# Mutating a minibinder against an Enterococcus DUF86 protein

The target is a DUF86 domain-containing protein from Enterococcus.

Target sequence: MNSDKTNQTLREIVACCQNIQQLIEYFGDNPTIFVQTNEYICAVIGQCMFLRDLVRFSLPYQWKQDHQEVVWIRVVRICNMCAHPYKNRLNLFRLWFFIKCDIPVLVAFCQKFLAQKK

Starting binder: MIEKMVKLIKEGNLSELLKAVKEMIDSGKSQDEIFEILFEVVKKIGSSASEETWKIFARLVYLVDDYFQ

Backbone model:
Amino acid sequence: MNSDKTNQTLREIVACCQNIQQLIEYFGDNPTIFVQTNEYICAVIGQCMFLRDLVRFSLPYQWKQDHQEVVWIRVVRICNMCAHPYKNRLNLFRLWFFIKCDIPVLVAFCQKFLAQKK
Amino acid sequence: MIEKMVKLIKEGNLSELLKAVKEMIDSGKSQDEIFEILFEVVKKIGSSASEETWKIFARLVYLVDDYFQ
Repeated sequence: MNSDKTNQTLREIVACCQNIQQLIEYFGDNPTIFVQTNEYICAVIGQCMFLRDLVRFSLPYQWKQDHQEVVWIRVVRICNMCAHPYKNRLNLFRLWFFIKCDIPVLVAFCQKFLAQKK
Repeated sequence: MIEKMVKLIKEGNLSELLKAVKEMIDSGKSQDEIFEILFEVVKKIGSSASEETWKIFARLVYLVDDYFQ
């Protein structure tokens, strides 16, 4: 029920994060390449929009309050920045740091939580 | 400021890097101005930056975002 839905949402979050990590592997772990490569940028933005909606709409508010190992509002805020049609170099810079630094933390937390039966 | 921060990152001196960001904030620089400086630092360090270097940058970005939020 609610626990099953939360666990399914976390699995979907992990999938989005893993897709982003695969994009880094495929296109290159290099911020200069990222900001110059439209296909790379667009693919990352697409995953971030899915991630934003999962965190904002599919994770229960109280559950997020009980699990502050992840700064959930930061995840939503940065991913929401991606939804703006106006893009500049500084927004892409922020997005790069998000996928390099925040995504691994999010994956680690979600996988740890999902591995626990409690 | 850029060359100072490049040196500090190569030394791994997180405390001085945080201090430098706080000084930019205290001097009245906008969020965009500070991020522009950080981006130029990233470009000078290049694609060979270690995972620890990226963690340092994340701490700096979080400090700026938290202040201007």

All structures and binding effects here are computed predictions, and none has been measured.

## Contacts along helices 3 and 4 and the loop between them

The first mutant combines L38D and Y62N. Binder L38, in helix 3, has no steady target contact, while Y62, in helix 4, packs against target R74 and D102 and hydrogen-bonds to D102. If both mutations are made, the binder is predicted to bind far worse, so the starting design remains the current lead. No reliable pose emerges. A charge at 38 may disturb the binder's own packing, or asparagine may fall short of D102.

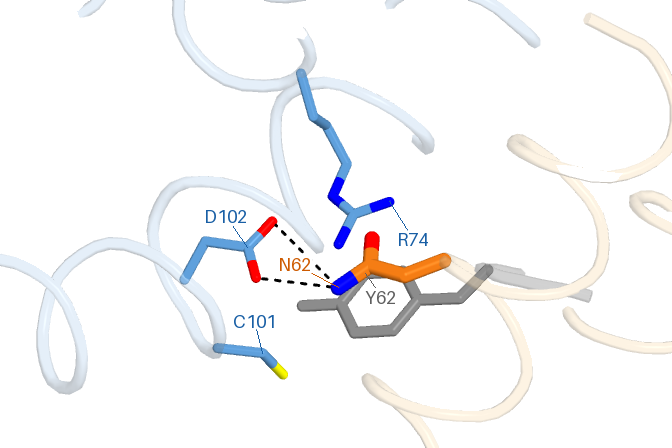
Y62N beside target R74, C101 and D102, with the old side chain gray, the new one orange and target residues blue. Throughout, dashed lines are the polar contacts of just the one model drawn; the text counts only contacts that most of the models share.

F39L changes a helix 3 ring that rests on target V35 and F93. Compared with the current lead, this mutant shows a predicted loss of affinity. Its placement is uncertain, but leucine probably covers this hydrophobic patch less fully.

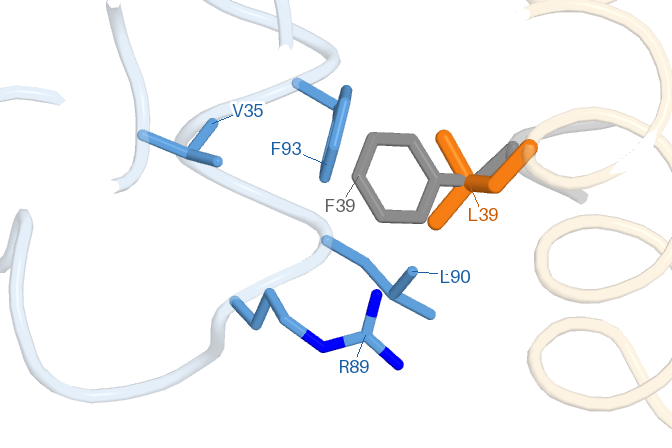
F39L with target V35, R89, L90 and F93.

S47L replaces a loop serine that touches target N30. Owing to this mutation, the modelled complex weakens. No dependable pose shows why, though a greasy side chain may suit this polar spot poorly.

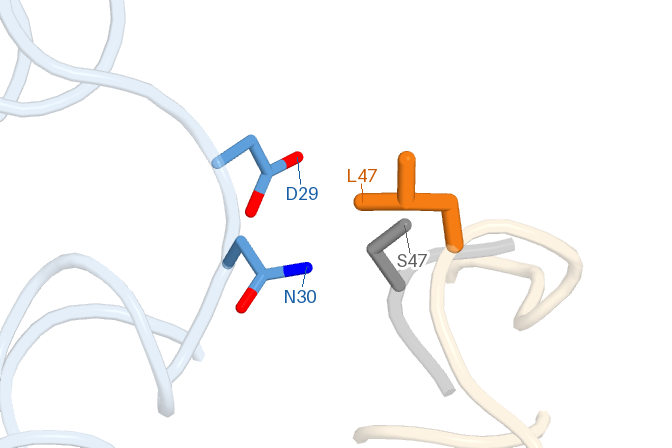
S47L near target D29 and N30.

W54L replaces the helix 4 tryptophan lying against target W96, F97 and K100. For the complex, this is predicted to be an affinity-reducing change. The pose is unresolved, and leucine likely cannot span the surface that the broad indole covers.

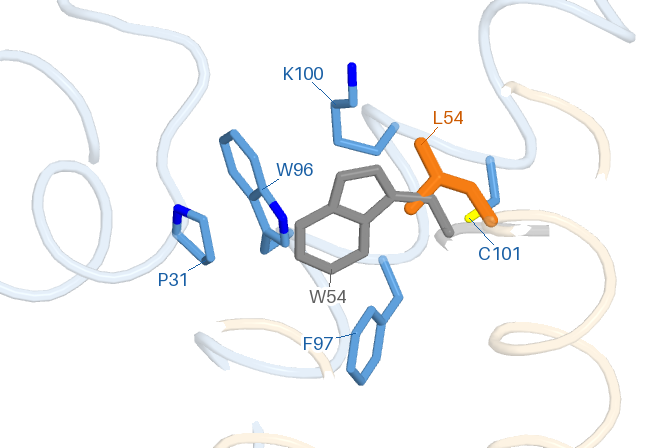
W54L with target W96, F97, K100 and C101.

## Around the target's R74 and R94

F35I and D65N come together. Binder F35, in helix 3, packs against target R94, and D65, in helix 4, forms salt bridges with target R74 and R94. Against the target, this mutant is predicted to perform far worse than the current lead, with no trustworthy pose. Losing the ring, the negative charge or both could be responsible.

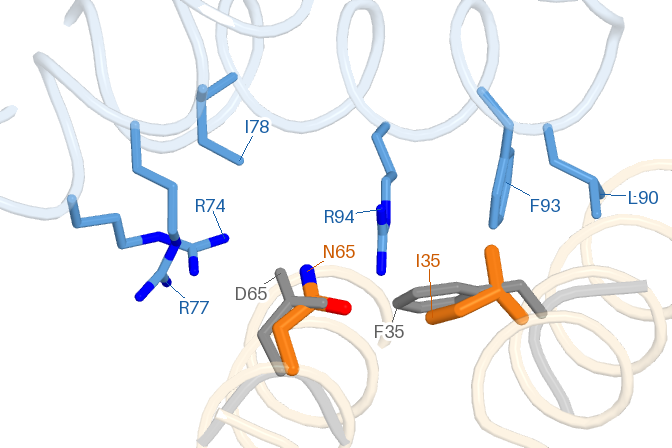
D65N and F35I, laid onto the earlier pose, with target R74, R77, F93 and R94.

The next mutant carries D32F, F57W and D65E. Binder D32, in helix 3, grazes target L90, F57 in helix 4 contacts target F97, and D65 bridges the arginines. With these mutations, the binder is expected to bind far worse, and it finds no settled position. Glutamate keeps the charge, so its extra length or the added bulk at 32 or 57 may be the problem.

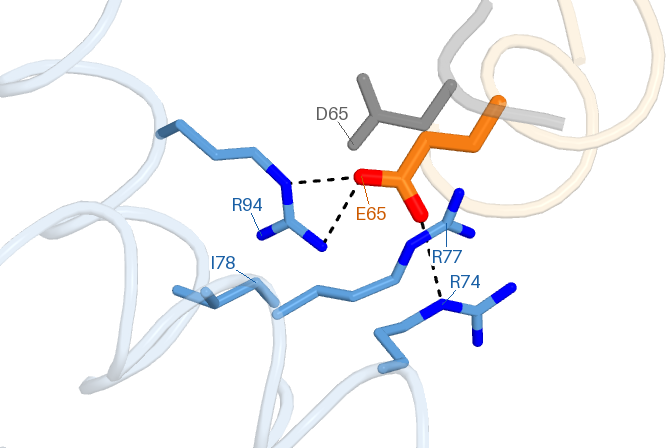
D65E among target R74, R77, I78 and R94.

F57V and D65F again alter the binder's contacts with target F97 and the arginine pair. Relative to the current lead, the mutant shows a large computed loss of affinity, without a credible pose. Valine has less reach and phenylalanine cannot form salt bridges, so either could contribute.

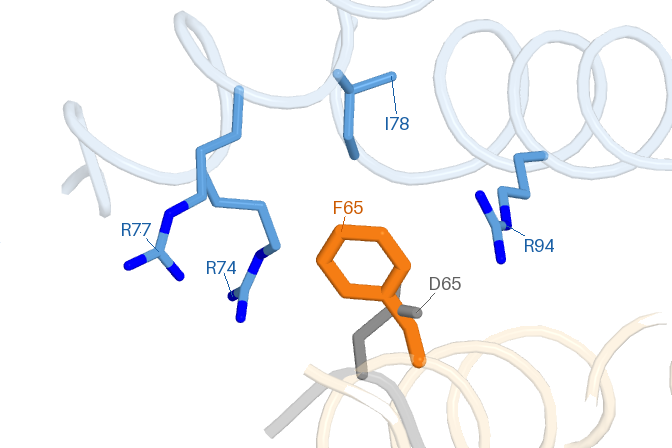
D65F among target R74, R77, I78 and R94.

## The patch at the target's V35 and F93

D32N and F39H change the binder's light contact with target L90 and its ring on target V35 and F93. Owing to the pair, the predicted complex weakens. The geometry is uncertain, but histidine, being smaller and more polar than phenylalanine, plausibly fits this patch less well.

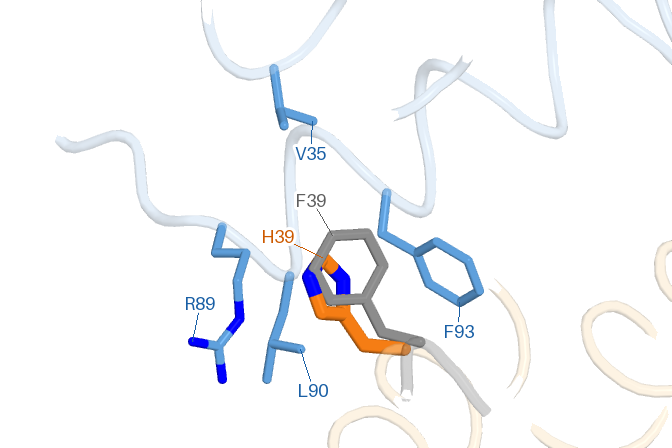
F39H, laid onto the earlier pose, with target V35, L90 and F93.

F39E and Y62D replace the binder rings facing target V35 and F93 and target R74 and D102. Together they are predicted to be a strongly affinity-reducing change, and no convincing pose forms. One carboxylate would face a hydrophobic surface and the other the like-charged D102, both probably unfavorable.

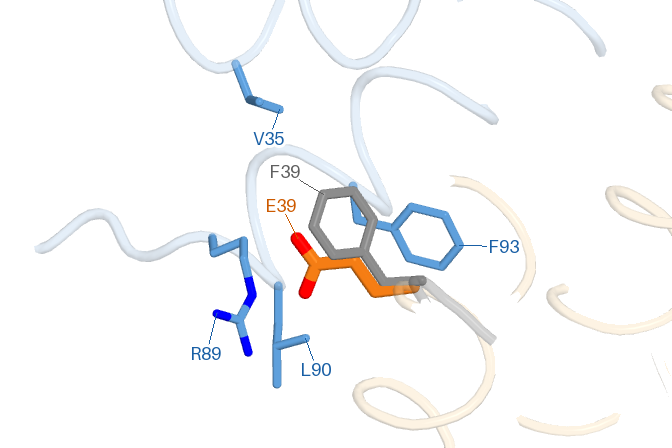
F39E, laid onto the earlier pose, with target V35, L90 and F93.

F39Y and Y62I revisit those two sites, joined by Q69F at the binder's C-terminus, where glutamine hydrogen-bonds to target R77. This mutant is predicted to outperform the current lead and replaces it. Y39 keeps the old contacts and adds target R89, I62 only brushes R74 and D102, and F69 packs against R77. Elsewhere, binder E51 gains a salt bridge to target K100, W54 reaches target N30 and hydrogen-bonds to the backbone of target D29, and binder V42 leaves F97. No single mutation can be credited, but the hydrogen bond to D102 appears dispensable here.

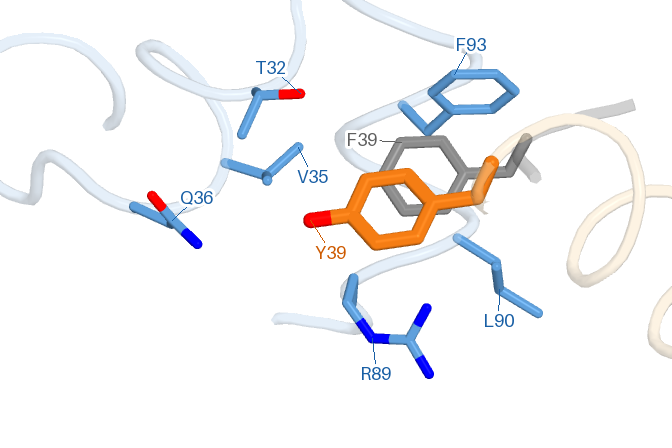
F39Y with target V35, R89, L90 and F93.

## The surface from the target's L90 to D102

F35Y, S47N and F57W are made on the new lead, where binder F35 contacts target L90 and R94, S47 skims target N30, and F57 meets target F97. If all three are made, predicted binding is far worse. With no reliable pose the cause is open, though F57W has now appeared in two heavy losses and may crowd the interface.

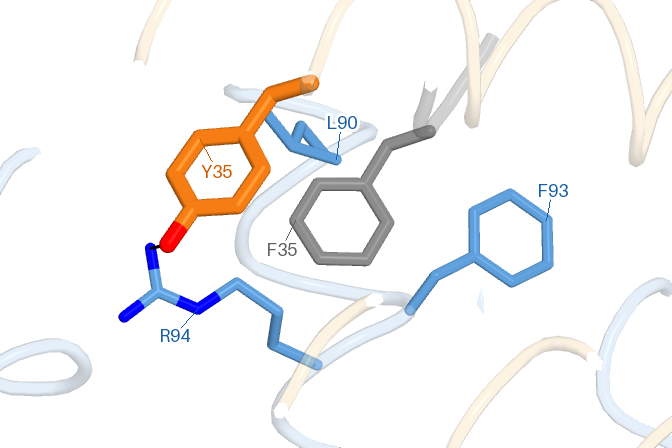
F35Y with target L90, F93 and R94.

D32L, F35W and A58V alter binder residues that touch, respectively, target L90, L90 and R94, and F97 and C101. In comparison to the current lead, this mutant shows a large predicted drop in affinity and cannot be placed with confidence. Extra bulk at 35 or 58 may hold the helices away from the target.

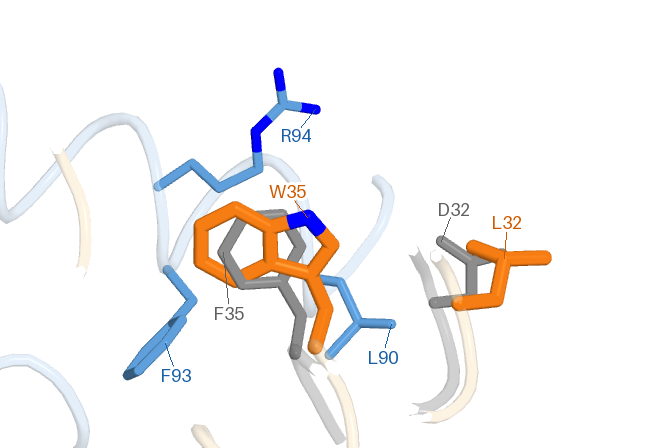
F35W and D32L, laid onto the earlier pose, with target L90, F93 and R94.

A58G and I62H both lie in helix 4, where A58 sits against target F97 and C101 and I62 lightly touches target R74 and D102. Owing to these mutations, the modelled complex strengthens greatly, and this becomes the current lead. H62 packs against R74 and restores the hydrogen bond to D102, while G58 scarcely meets C101. The pose shifts: binder E36 trades its salt bridge with target R89 for packing on F93, L38 moves from target F93 to F97, Y39 reaches target P31, and F35 leaves target L90. Glycine may let the helix reseat while histidine anchors it, but their effects are not separated.

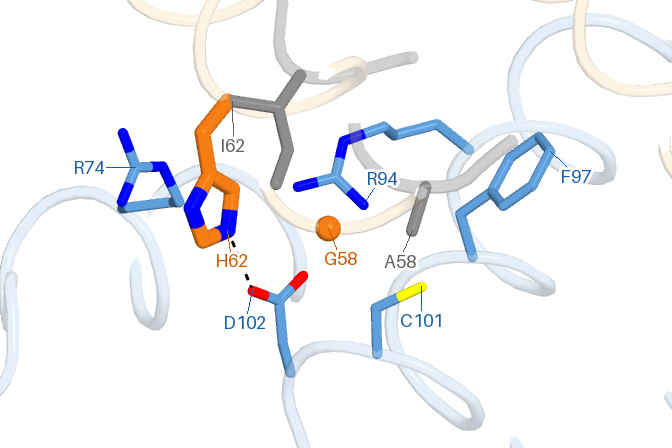
I62H and A58G with target R74, F97, C101 and D102.

## Helix 3 and the target's P31

Y39F removes the hydroxyl from the binder ring that now contacts target P31, V35 and F93. This is predicted to be an affinity-enhancing change, and it is carried forward. F39 keeps those partners and adds target W96 and F97, while binder K43 gains contact with P31. Without the hydroxyl, the ring probably settles further into the hydrophobic pocket.

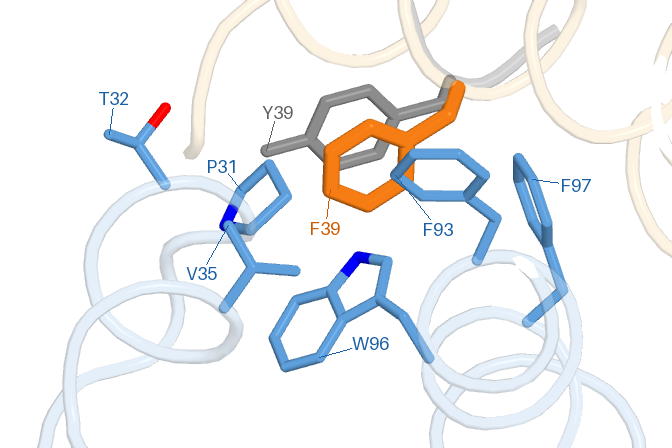
Y39F with target P31, V35, F93, W96 and F97.

E36F and F39L change the binder glutamate lying on target L90 and F93 and the ring in that pocket. The mutant is predicted to perform worse than the current lead. F36 retains only F93, L39 loses target V35, and binder V42 loses P31. Leucine seems to underfill the site, consistent with its earlier result alone.

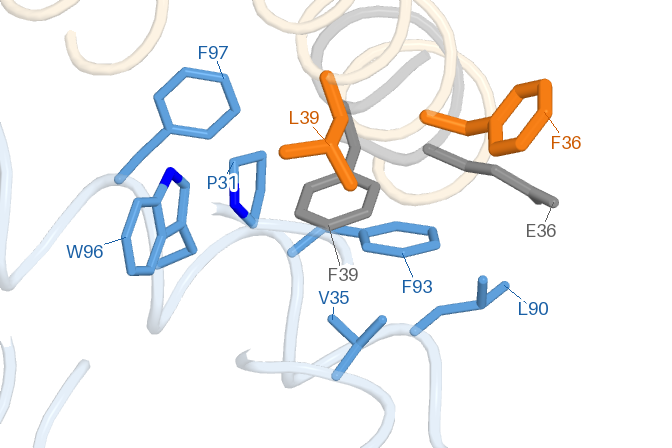
F39L and E36F with target P31, V35, L90, F93 and F97.

D32E and E36Q modify binder residues that both contact target L90, with E36 also on F93. If they are made, the binder is expected to bind about equally well, and the current lead stays. E32 keeps L90, and Q36 keeps only F93. Neither original residue forms a salt bridge in this pose, which may explain the tolerance.

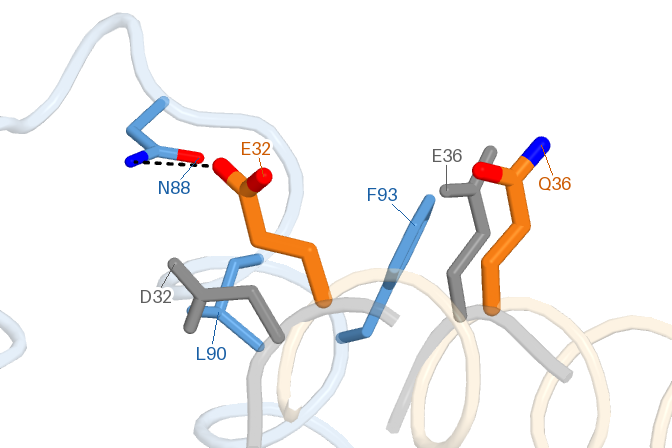
E36Q and D32E near target N88, L90 and F93.

F35Y, F39Y and K43V alter the binder's ring on target R94, its pocket ring and its lysine on target P31. Compared with the current lead, predicted affinity is essentially unchanged, and the mutations are not kept. Y35 and V43 hold the same partners. Y39 gives up W96 and F97 but hydrogen-bonds to the P31 backbone, and binder D32 gains a salt bridge to target R89. These gains may offset the lost packing.

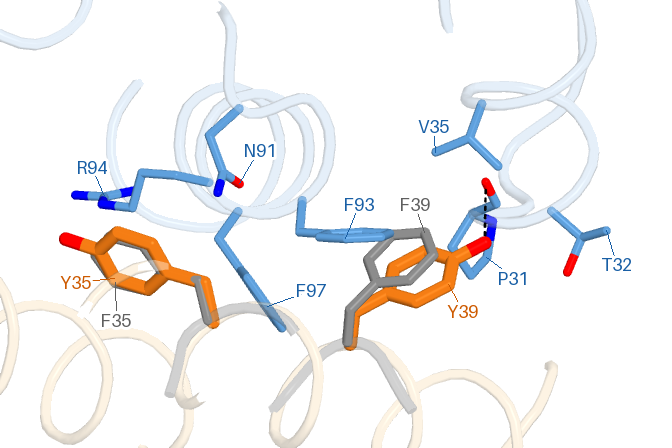
F39Y and F35Y with target P31, V35, F93, R94 and F97.

V42A and D66P replace a helix 3 valine on target P31 and F97 and a helix 4 aspartate salt-bridged to target R74. Owing to the pair, the computed complex weakens sharply. A42 loses P31, P66 hardly reaches R74, and binder W54, V61 and F69 lose target C101, R94 and R74, respectively. New contacts from binder Q31 and D32 to target R94, and from F35 to F97, do not compensate. Proline may distort the end of helix 4, although the smaller residue at 42 could also matter.

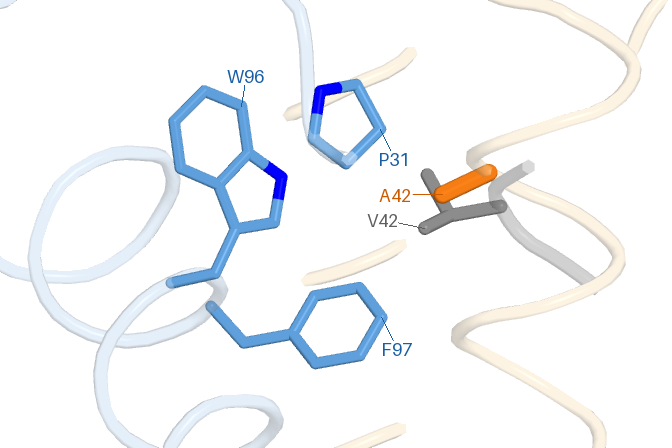
V42A with target P31, W96 and F97.

## What the target wants from a binder

The best design is the lead obtained with Y39F. It differs from the start by A58G, Y62H and Q69F, has a confidently modelled interface, and is predicted to bind far better.

Final binder: MIEKMVKLIKEGNLSELLKAVKEMIDSGKSQDEIFEILFEVVKKIGSSASEETWKIFGRLVHLVDDYFF

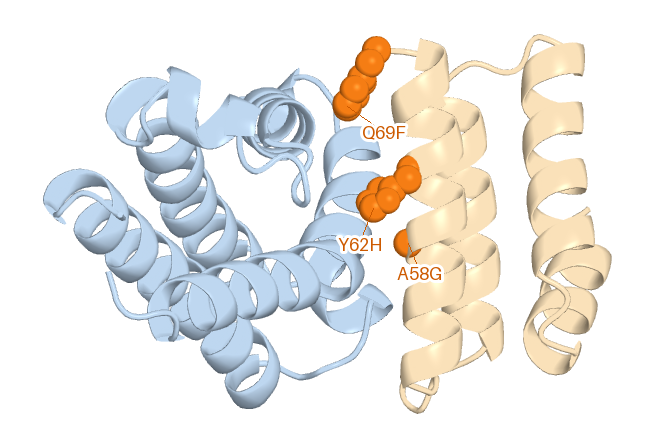
The final complex, with the target pale blue, the binder pale orange and side chains that differ from the start as orange spheres.

The predictions favor a hydrophobic center around target F97, contacted by binder L38, F39, V42, W54, F57 and V61. Position 39 does best with phenylalanine, reaching target P31, V35, F93 and W96, with tyrosine the nearest alternative. Position 54 prefers tryptophan to leucine.

Beside this center, the favored design meets the target's arginines with aspartates at 65 and 66 and rings at 35 and 69. Glycine at 58 paired with histidine at 62, which hydrogen-bonds to target D102, gives the largest predicted step forward. Positions 32, 36 and 43 tolerate some variation.

The predictions disfavor leucine at 39, 47 or 54. On the weaker evidence of combined mutations, they also argue against acids at 38, 39 or 62, histidine at 39, replacing F57 or D65, added bulk at 58, and alanine at 42 together with proline at 66.